Biochemist: Which surface of the target does the binder cover?

Structural biologist: A patch of strands and an adjoining loop on a phage head closure protein from Hyphomicrobiaceae. The strands offer largely hydrophobic side chains, while the loop mixes charged and small residues. Every structure and binding outcome here is computed, not measured.

Biochemist: The target sequence is: MSSVKRPPPIGAMRDRFVLEAPTRTADGSGGVYETWIAIAEVWGALIASSGSERFVNGRIEGRITHEVWIRTRADVAPSTRLRLGTRLLHIRAVLIGDQVRHRMRLLCEERDL

The binder is a nanobody, numbered sequentially along its chain, and starts as: QVQLVESGGGSAQPGGSLRLSCAVSGSLGDRFSLGWFRQAPGKQRELVARISSRGGFINYADSVKGRFTISRDNGWNTVYLQSNSLKPEDSAVYYCNVIQVDDYDNDFSFYWGQGTQVTVSS

Predicted structure:
Amino acid sequence: MSSVKRPPPIGAMRDRFVLEAPTRTADGSGGVYETWIAIAEVWGALIASSGSERFVNGRIEGRITHEVWIRTRADVAPSTRLRLGTRLLHIRAVLIGDQVRHRMRLLCEERDL
Amino acid sequence: QVQLVESGGGSAQPGGSLRLSCAVSGSLGDRFSLGWFRQAPGKQRELVARISSRGGFINYADSVKGRFTISRDNGWNTVYLQSNSLKPEDSAVYYCNVIQVDDYDNDFSFYWGQGTQVTVSS
């Protein structure tokens, strides 16, 4: 088998994530605070990473613990995160799928709530 | 900049219908999604429906599946929420929302309308 990473088959994308984005929300007393809101449900494949891998576009920080493969969509960026139940997967890099262009590869750091 | 103006809110009887519209002006670019959120008094704003510019993805909250339909015109100038089989728990202010991602730096931009009230009598 080739050692080149391949997108998982679409049937293997069985995890239902909630895509969340940070937003500033009025608190009703004249101030604002940043919260996370659900903006979509996204099917994907969650794959554990070595934890030492860093994607460098000059800007990646911290440890990558997982990758998530999803179908390409317009509203996913490194400022967003994926929730799977109680698990939070902060997106650190978005890689456009290589040969197919219909899949995105998300490099994620899992963090506690 | 993107501007959003909601309309079509009002009062309904249980089992009734309302069609909400959101007029979208300004440049959306290539990477965006549009959605409807709602907020009842004392509750957090929650997603109702969202449609992505790529991939044809549409998402609904479980509480509205089968009753609400999000749609848009071909030019993305108007987004609709057809709200059928309305229940008193659907009473809320409904907000149109646009999320854009800048192709250059991947920054998120959020735009909200001022909201339109939907009231379903108990």
């Amino acid at each position: 088998m080739s050692s080149v990473k391949r997108p998982p088959p679409i049937g293997a994308m069985r995890d239902r994530f909630v895509l969340e984005a940070p937003t500033r929300t009025a608190d009703g007393s004249g101030g604002v605070y940043e919260t996370w809101i659900a903006i979509a449900e996204v099917w994907g494949a969650l794959i554990a990473s070595s934890g030492s891998e860093r994607f460098v576009n000059g800007r990646i920080e911290g440890r990558i613990t997982h990758e998530v493969w999803i179908r390409t969509r317009a509203d996913v960026a490194p400022s967003t995160r994926l929730r799977l139940g109680t698990r939070l997967l902060h997106i650190r890099a978005v890689l456009i799928g290589d040969q197919v262009r219909h899949r995105m590869r998300l490099l994620c750091e899992e963090r506690d709530l | 900049q993107v501007q959003l103006v909601e309309s079509g809110g009002g009062s309904a009887q249980p089992g009734g219908s309302l069609r909400l519209s959101c007029a979208v002006s300004g440049s959306l670019g290539d990477r965006f999604s549009l959605g409807w959120f709602r907020q009842a008094p004392g509750k957090q704003r929650e997603l109702v429906a969202r449609i992505s510019s790529r991939g044809g993805f549409i998402n609904y909250a479980d509480s509205v599946k089968g009753r609400f339909t999000i749609s848009r015109d071909n030019g993305w100038n108007t987004v609709y929420l057809q709200s059928n089989s309305l229940k008193p728990e659907d009473s809320a202010v409904y907000y149109c929302n646009v999320i854009q991602v800048d192709d250059y730096d991947n920054d998120f931009s959020f735009y909200w309308g001022q909201g339109t009230q939907v009231t379903v009598s108990s």

The first variant combines D30N and I99P. Binder Asp30 in CDR1 has no stable contact, and Ile99 in CDR3 rests against target Ile39. Does the pair damage binding?

Structural biologist: It does; predicted binding suffers badly, and no reliable pose emerges. Proline may distort the start of CDR3, though the mutations aren't tested separately.

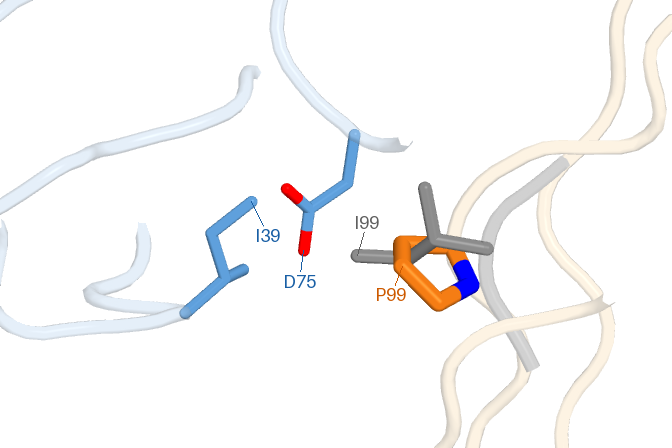
I99P near target Ile39 and Asp75, overlaid on the earlier pose, with the old side chain gray, the new one orange and target residues blue. Dashes in these pictures mark polar contacts in a single prediction; some don't hold up in repeat predictions, and the text doesn't count them.

Biochemist: Gly55 in CDR2 grazes target Thr72. Is G55D harmful or helpful?

Structural biologist: Harmful, the prediction says, and the placement becomes uncertain. This turn may need glycine's flexibility.

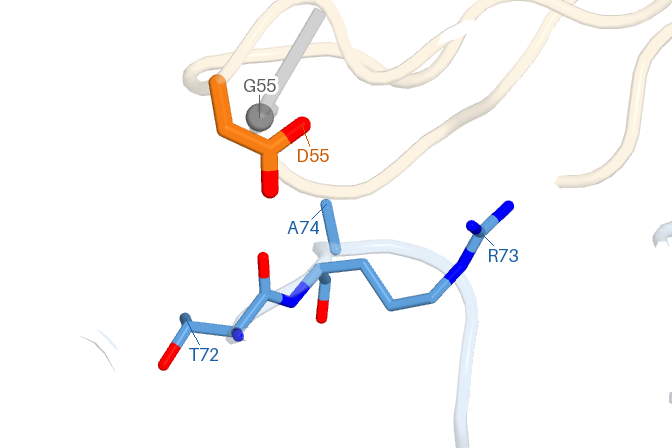
G55D near target Thr72, Arg73 and Ala74.

Biochemist: Arg31 in CDR1 hydrogen-bonds to the backbone of target Val76. Is R31M better, worse or equivalent?

Structural biologist: A far worse predicted binder, with no dependable pose. Methionine is long and flexible too, but cannot donate that hydrogen bond, which may matter.

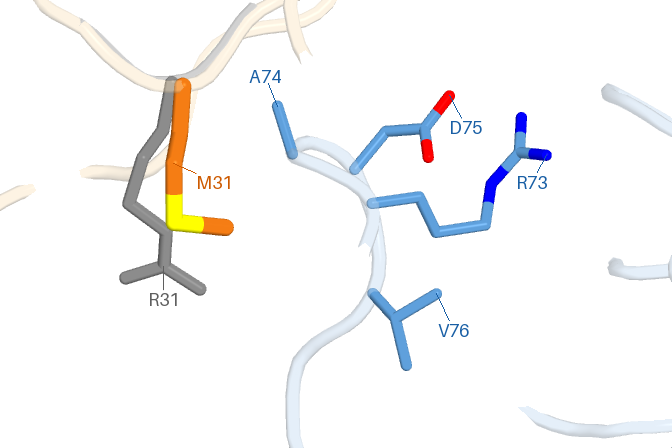
R31M near target Ala74 and Val76, overlaid on the earlier pose.

Biochemist: R31Y changes the same residue, alongside F108R in CDR3, where Phe108 lies against target Ala21, Asp75, Ala77 and Thr80. Does binding suffer?

Structural biologist: Severely, in the prediction, and the complex is unresolved. Arginine may suit that largely nonpolar patch poorly, but either mutation could be responsible.

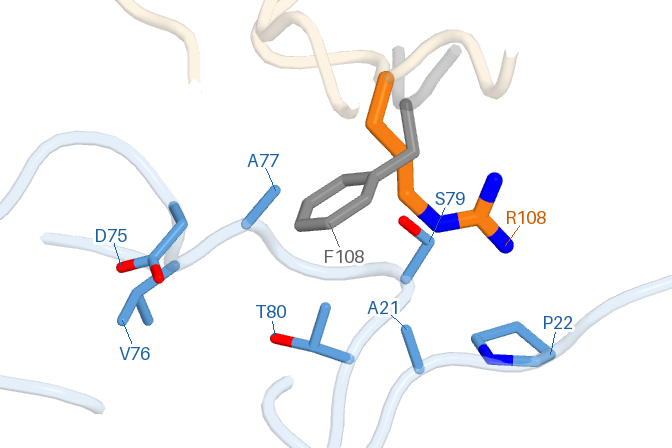
F108R near target Ala21, Asp75, Ala77 and Thr80.

Biochemist: Phe57 in CDR2 leans on target Arg71 and Arg73. Does F57D harm or help?

Structural biologist: It is predicted to help, and becomes the reference. Asp57 stays against Arg71 and forms a salt bridge with it. Pairing opposite charges probably outweighs the lost packing on Arg73.

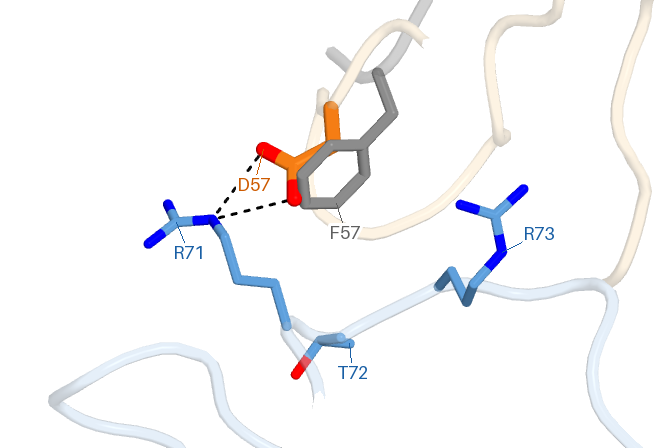
F57D near target Arg71 and Arg73.

Biochemist: Val101 in CDR3 sits against target Asp75. How does V101L compare?

Structural biologist: It is computed to be much worse, without a credible pose. Leucine reaches farther than valine and may not fit so near the target loop.

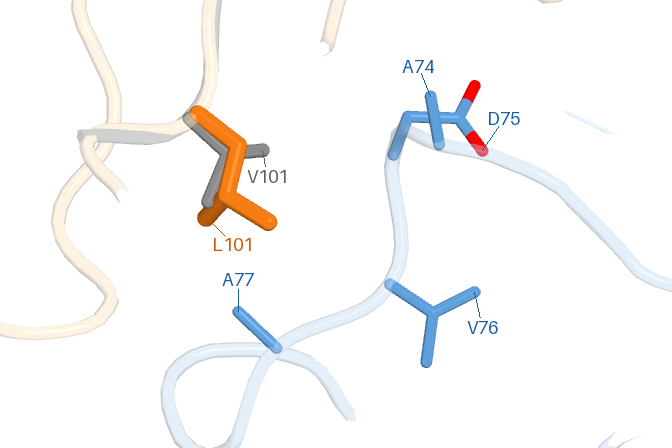
V101L near target Asp75 and Ala77, overlaid on the earlier pose.

Biochemist: Does R31L, replacing the arginine bonded to target Val76, damage binding?

Structural biologist: It does; modelled binding falls sharply and no clear placement remains. Leucine presumably brings bulk with nothing to offer the target's backbone.

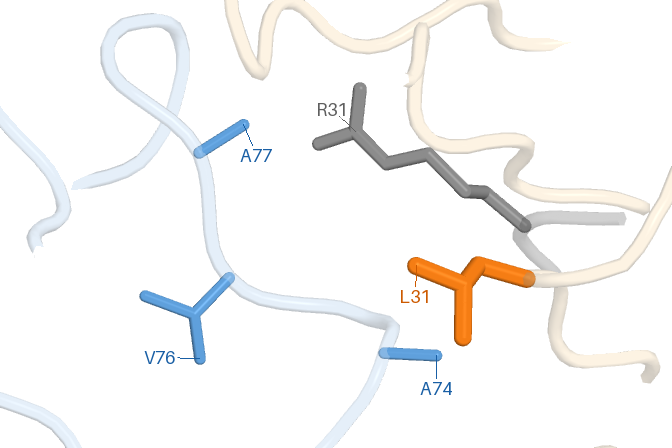
R31L near target Ala74, Val76 and Ala77.

Biochemist: And R31Y alone, at that same backbone contact: harmful or helpful?

Structural biologist: Very harmful in the model, again without a settled pose. Tyrosine can donate a hydrogen bond, but perhaps not from the required angle. This mutation alone could account for the earlier loss with F108R.

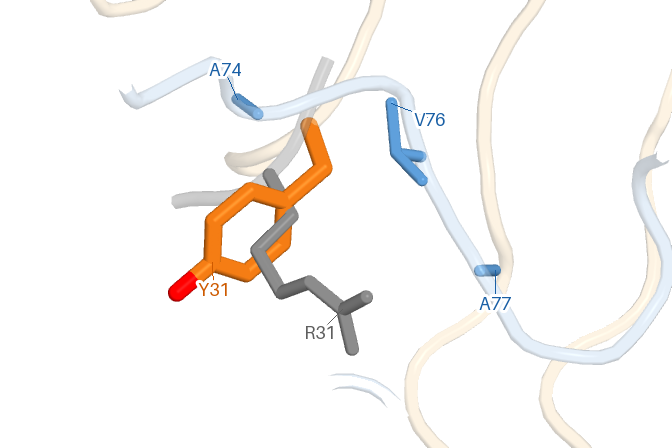
R31Y near target Ala74, Val76 and Ala77.

Biochemist: Ser52 in CDR2 touches target Arg73 and bonds to the Ala74 backbone, while binder Ile99 meets target Ile39. How do you rate S52G with I99V?

Structural biologist: As a far worse predicted binder, whose pose is uncertain. Both mutations shorten contacting side chains, so either could loosen the fit.

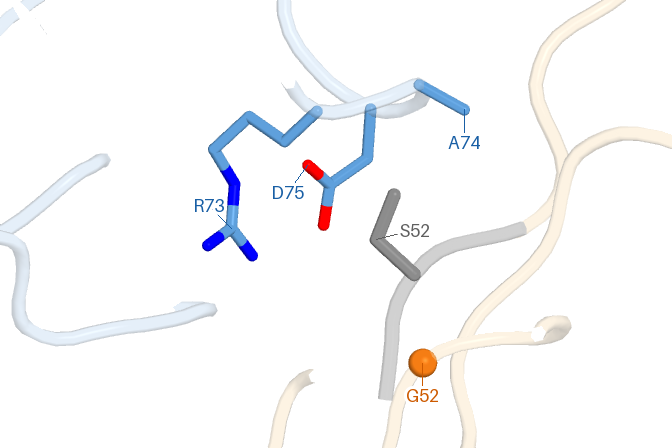
S52G near target Arg73, Ala74 and Asp75.

Biochemist: F108N removes the ring covering target Ala21, Asp75, Ala77 and Thr80. Does that hurt?

Structural biologist: It does; predicted binding declines. Asn108 only brushes target Asp75, Ala77, Ser79 and Thr80. A small polar amide is probably a poor partner for the alanines here.

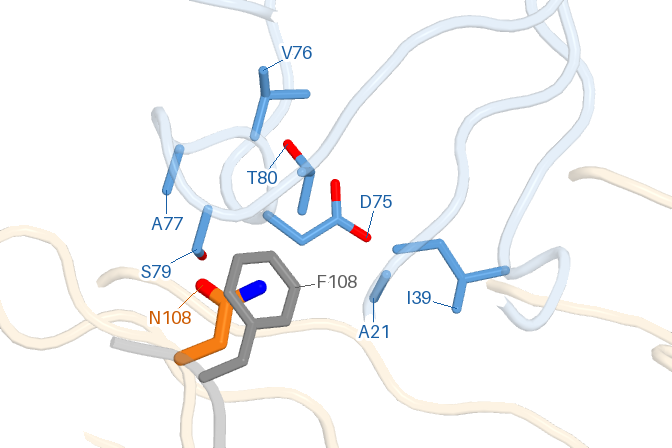
F108N near target Ala21, Asp75, Ala77 and Thr80.

Biochemist: Next are R31H and N59G. Besides Arg31's bond to target Val76, this involves Asn59 in CDR2, which touches target Ala40 and hydrogen-bonds to Arg73 and the Glu41 backbone. Harmful or helpful?

Structural biologist: Strongly harmful by prediction, with no trustworthy pose. Glycine has no side chain for those contacts, and histidine is shorter than arginine. Their shares of the loss are unknown.

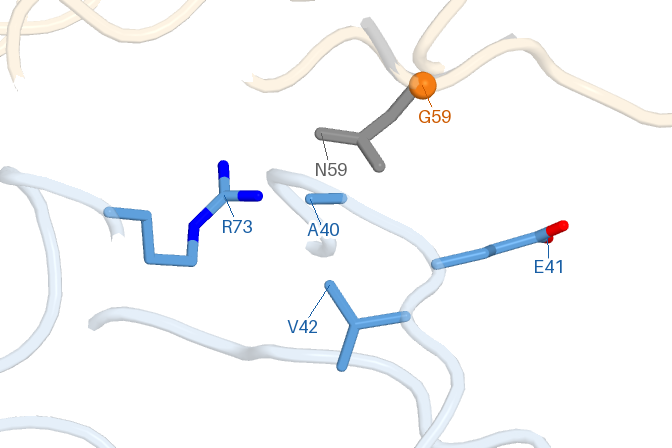
N59G near target Ala40, Glu41 and Arg73, overlaid on the earlier pose.

Biochemist: Arg50 in CDR2 lies along target Ile39 and hydrogen-bonds to its backbone. Is R50Y better, worse or equivalent?

Structural biologist: Far worse, as modelled, and it finds no convincing placement. A rigid ring probably cannot copy arginine's pairing of a flexible stem with a hydrogen-bonding tip.

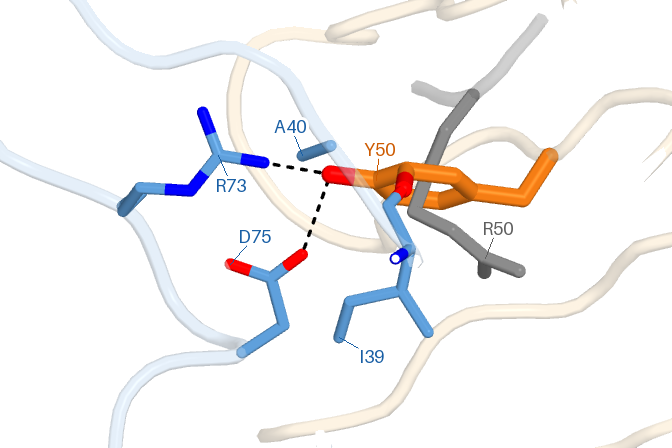
R50Y near target Ile39, Arg73 and Asp75.

Biochemist: R31A trims away the side chain that reaches target Val76. Is binding damaged?

Structural biologist: Yes, it is predicted to weaken, though less than with the larger replacements. Ala31 just skims target Ala74. I infer that losing arginine costs something, and ill-fitting bulk costs more.

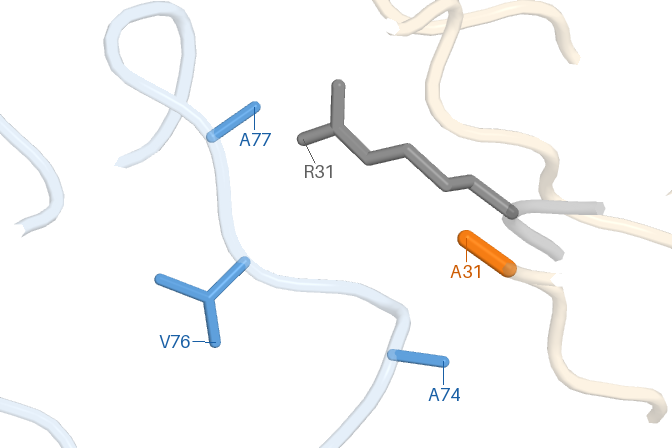
R31A near target Ala74, Val76 and Ala77.

Biochemist: Ser53 in CDR2 lightly touches target Ala74, and Phe110 in CDR3 spans target Ala21, Thr23 and Ile37. Do S53G and F110V harm or help?

Structural biologist: The prediction is harm. Gly53 has no lasting contact, Val110 keeps only Thr23, and binder Arg54 leaves target Ala74. Valine seems too small to span the strands, but the glycine may contribute.

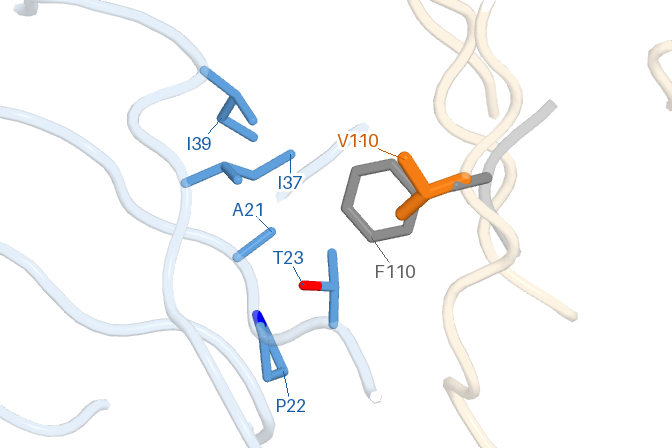
F110V near target Ala21, Thr23 and Ile37.

Biochemist: Arg54 in CDR2 rests on target Arg73 and Ala74, and binder Phe108 covers its patch around target Ala77. How does R54D with F108L fare?

Structural biologist: It is a better predicted binder, so both mutations enter the reference. Asp54 retains the packing and adds a hydrogen bond to the Ala74 backbone. Leu108 makes only light contact with target Ala21, Pro22, Ala77, Ser79 and Thr80. Replacing a positive charge beside Arg73 may help while leucine keeps its patch nonpolar, but neither is isolated.

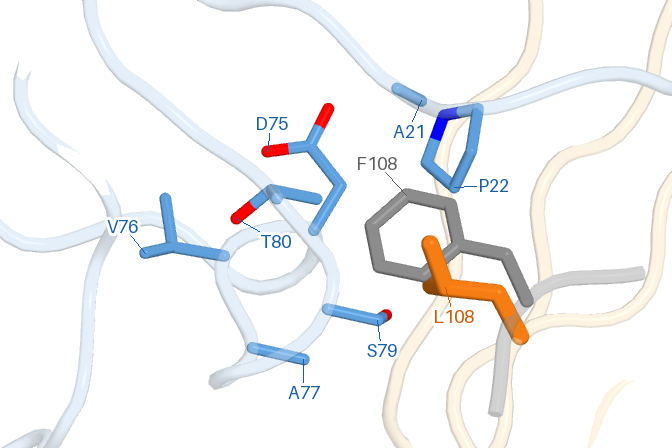
F108L near target Ala21, Pro22, Ala77 and Thr80.

Biochemist: Phe32 in CDR1 grazes target Ala74, and binder Arg50 still holds target Ile39. Does F32V with R50N impair binding?

Structural biologist: It does, heavily, according to the model, which gives no reliable pose. Asparagine may be too short to stand in for Arg50, and valine might also reshape CDR1.

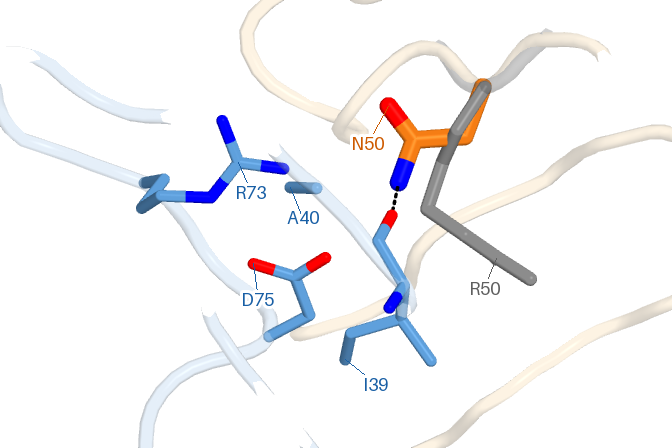
R50N near target Ile39, Arg73 and Asp75.

Biochemist: Now R50Y, at that Ile39 contact, comes with L108M, where leucine sits loosely around target Ala77. Harmful or helpful?

Structural biologist: Very harmful, the computation suggests, leaving the pose undefined. R50Y did similar damage alone, so this says little about methionine.

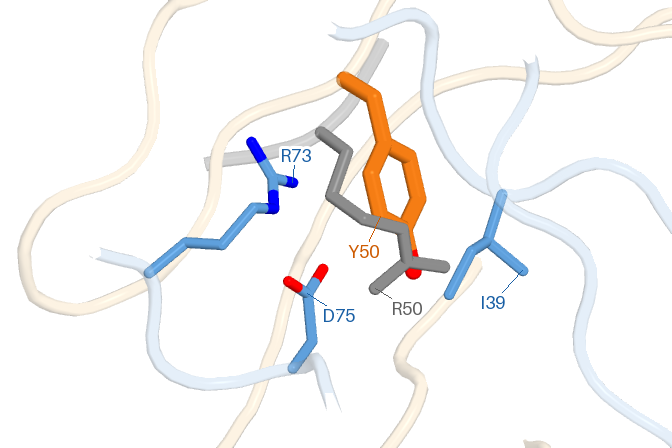
R50Y near target Ile39, Arg73 and Asp75.

Biochemist: Binder Ser52 bonds to the backbone of target Ala74, and Asn106 in CDR3 lies on target Pro78. Is S52Q with N106L better, worse or equivalent?

Structural biologist: Better in the prediction, and it becomes the reference. Gln52 keeps the Ala74 bond, packs against target Arg73 and adds a hydrogen bond to Asp75. Leu106 stays on Pro78. Binder Phe37, Ile99 and Val101 gain packing on target Ile39, Asp75 and Ala77 respectively, while binder Asp54 loses its packing on Arg73 and Ala74. Glutamine's reach and leucine's nonpolar match to proline could both contribute.

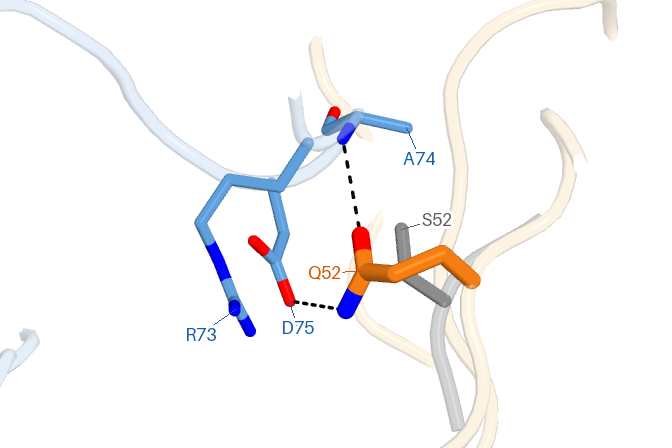
S52Q near target Arg73, Ala74 and Asp75.

Biochemist: In this reference, binder Gly55 has no regular contact, and Val101 nestles against target Asp75 and Ala77. Does G55D with V101L damage binding?

Structural biologist: It does; predicted binding drops steeply. Asp55 forms a salt bridge with target Arg71, but binder Asp57 loses its own. Leu101 only grazes target Ala74, Val76 and Ala77. Binder Leu108 gains packing on target Asp75, while Ser33 loses packing there and Arg50 loses it on Ile39. The bridge seems merely relocated and the fit disturbed. Each mutation was also unfavorable alone.

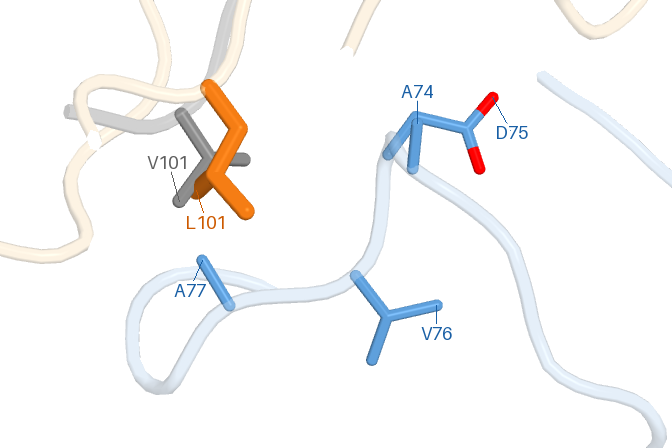
V101L near target Ala74, Asp75, Val76 and Ala77.

Biochemist: Which design comes out best overall?

Structural biologist: The one carrying S52Q, R54D, F57D, N106L and F108L. It is predicted to bind far better than the start, although its modelled interface is only moderately certain.

Its sequence is: QVQLVESGGGSAQPGGSLRLSCAVSGSLGDRFSLGWFRQAPGKQRELVARIQSDGGDINYADSVKGRFTISRDNGWNTVYLQSNSLKPEDSAVYYCNVIQVDDYDLDLSFYWGQGTQVTVSS

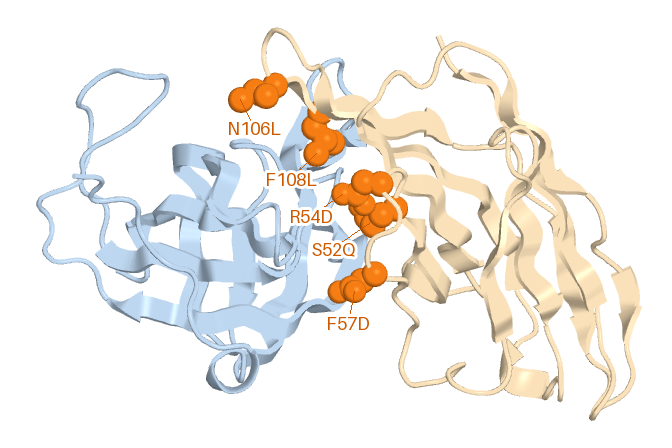
The whole final complex, with the target pale blue, the binder pale orange and side chains that differ from the start as orange spheres.

Biochemist: So what does this target want from a binder?

Structural biologist: The predictions favor nonpolar cover on the strands. Binder Phe37, Leu47, Ile99, Phe110 and Trp112 together cover target Ile37 and Ile39, with Phe110 also reaching Ala21 and Thr23. Along that edge, binder Arg50 and Asn59 supply hydrogen bonds to the target backbone.

At the target loop, they favor an acid at binder position 57 facing Arg71, the only gain traced to a single mutation. Binder Ser33 and Gln52 provide hydrogen bonds to Asp75, compact Val101 fits against Asp75 and Ala77, and Leu106 and Leu108 meet Pro78 and Ala77. Binder Asp54 is at least compatible with this surface.

They also favor keeping binder Arg31, since every variant replacing it fares worse. It makes no steady contact in the final model, so its early hydrogen bond may not be the whole explanation. The binder changes to avoid are bulky substitutes at 31, tyrosine at 50, aspartate at 55, leucine at 101 and asparagine at 108. Shrinking positions 52, 59, 99 or 110 also looks risky, though that evidence comes only from paired mutations.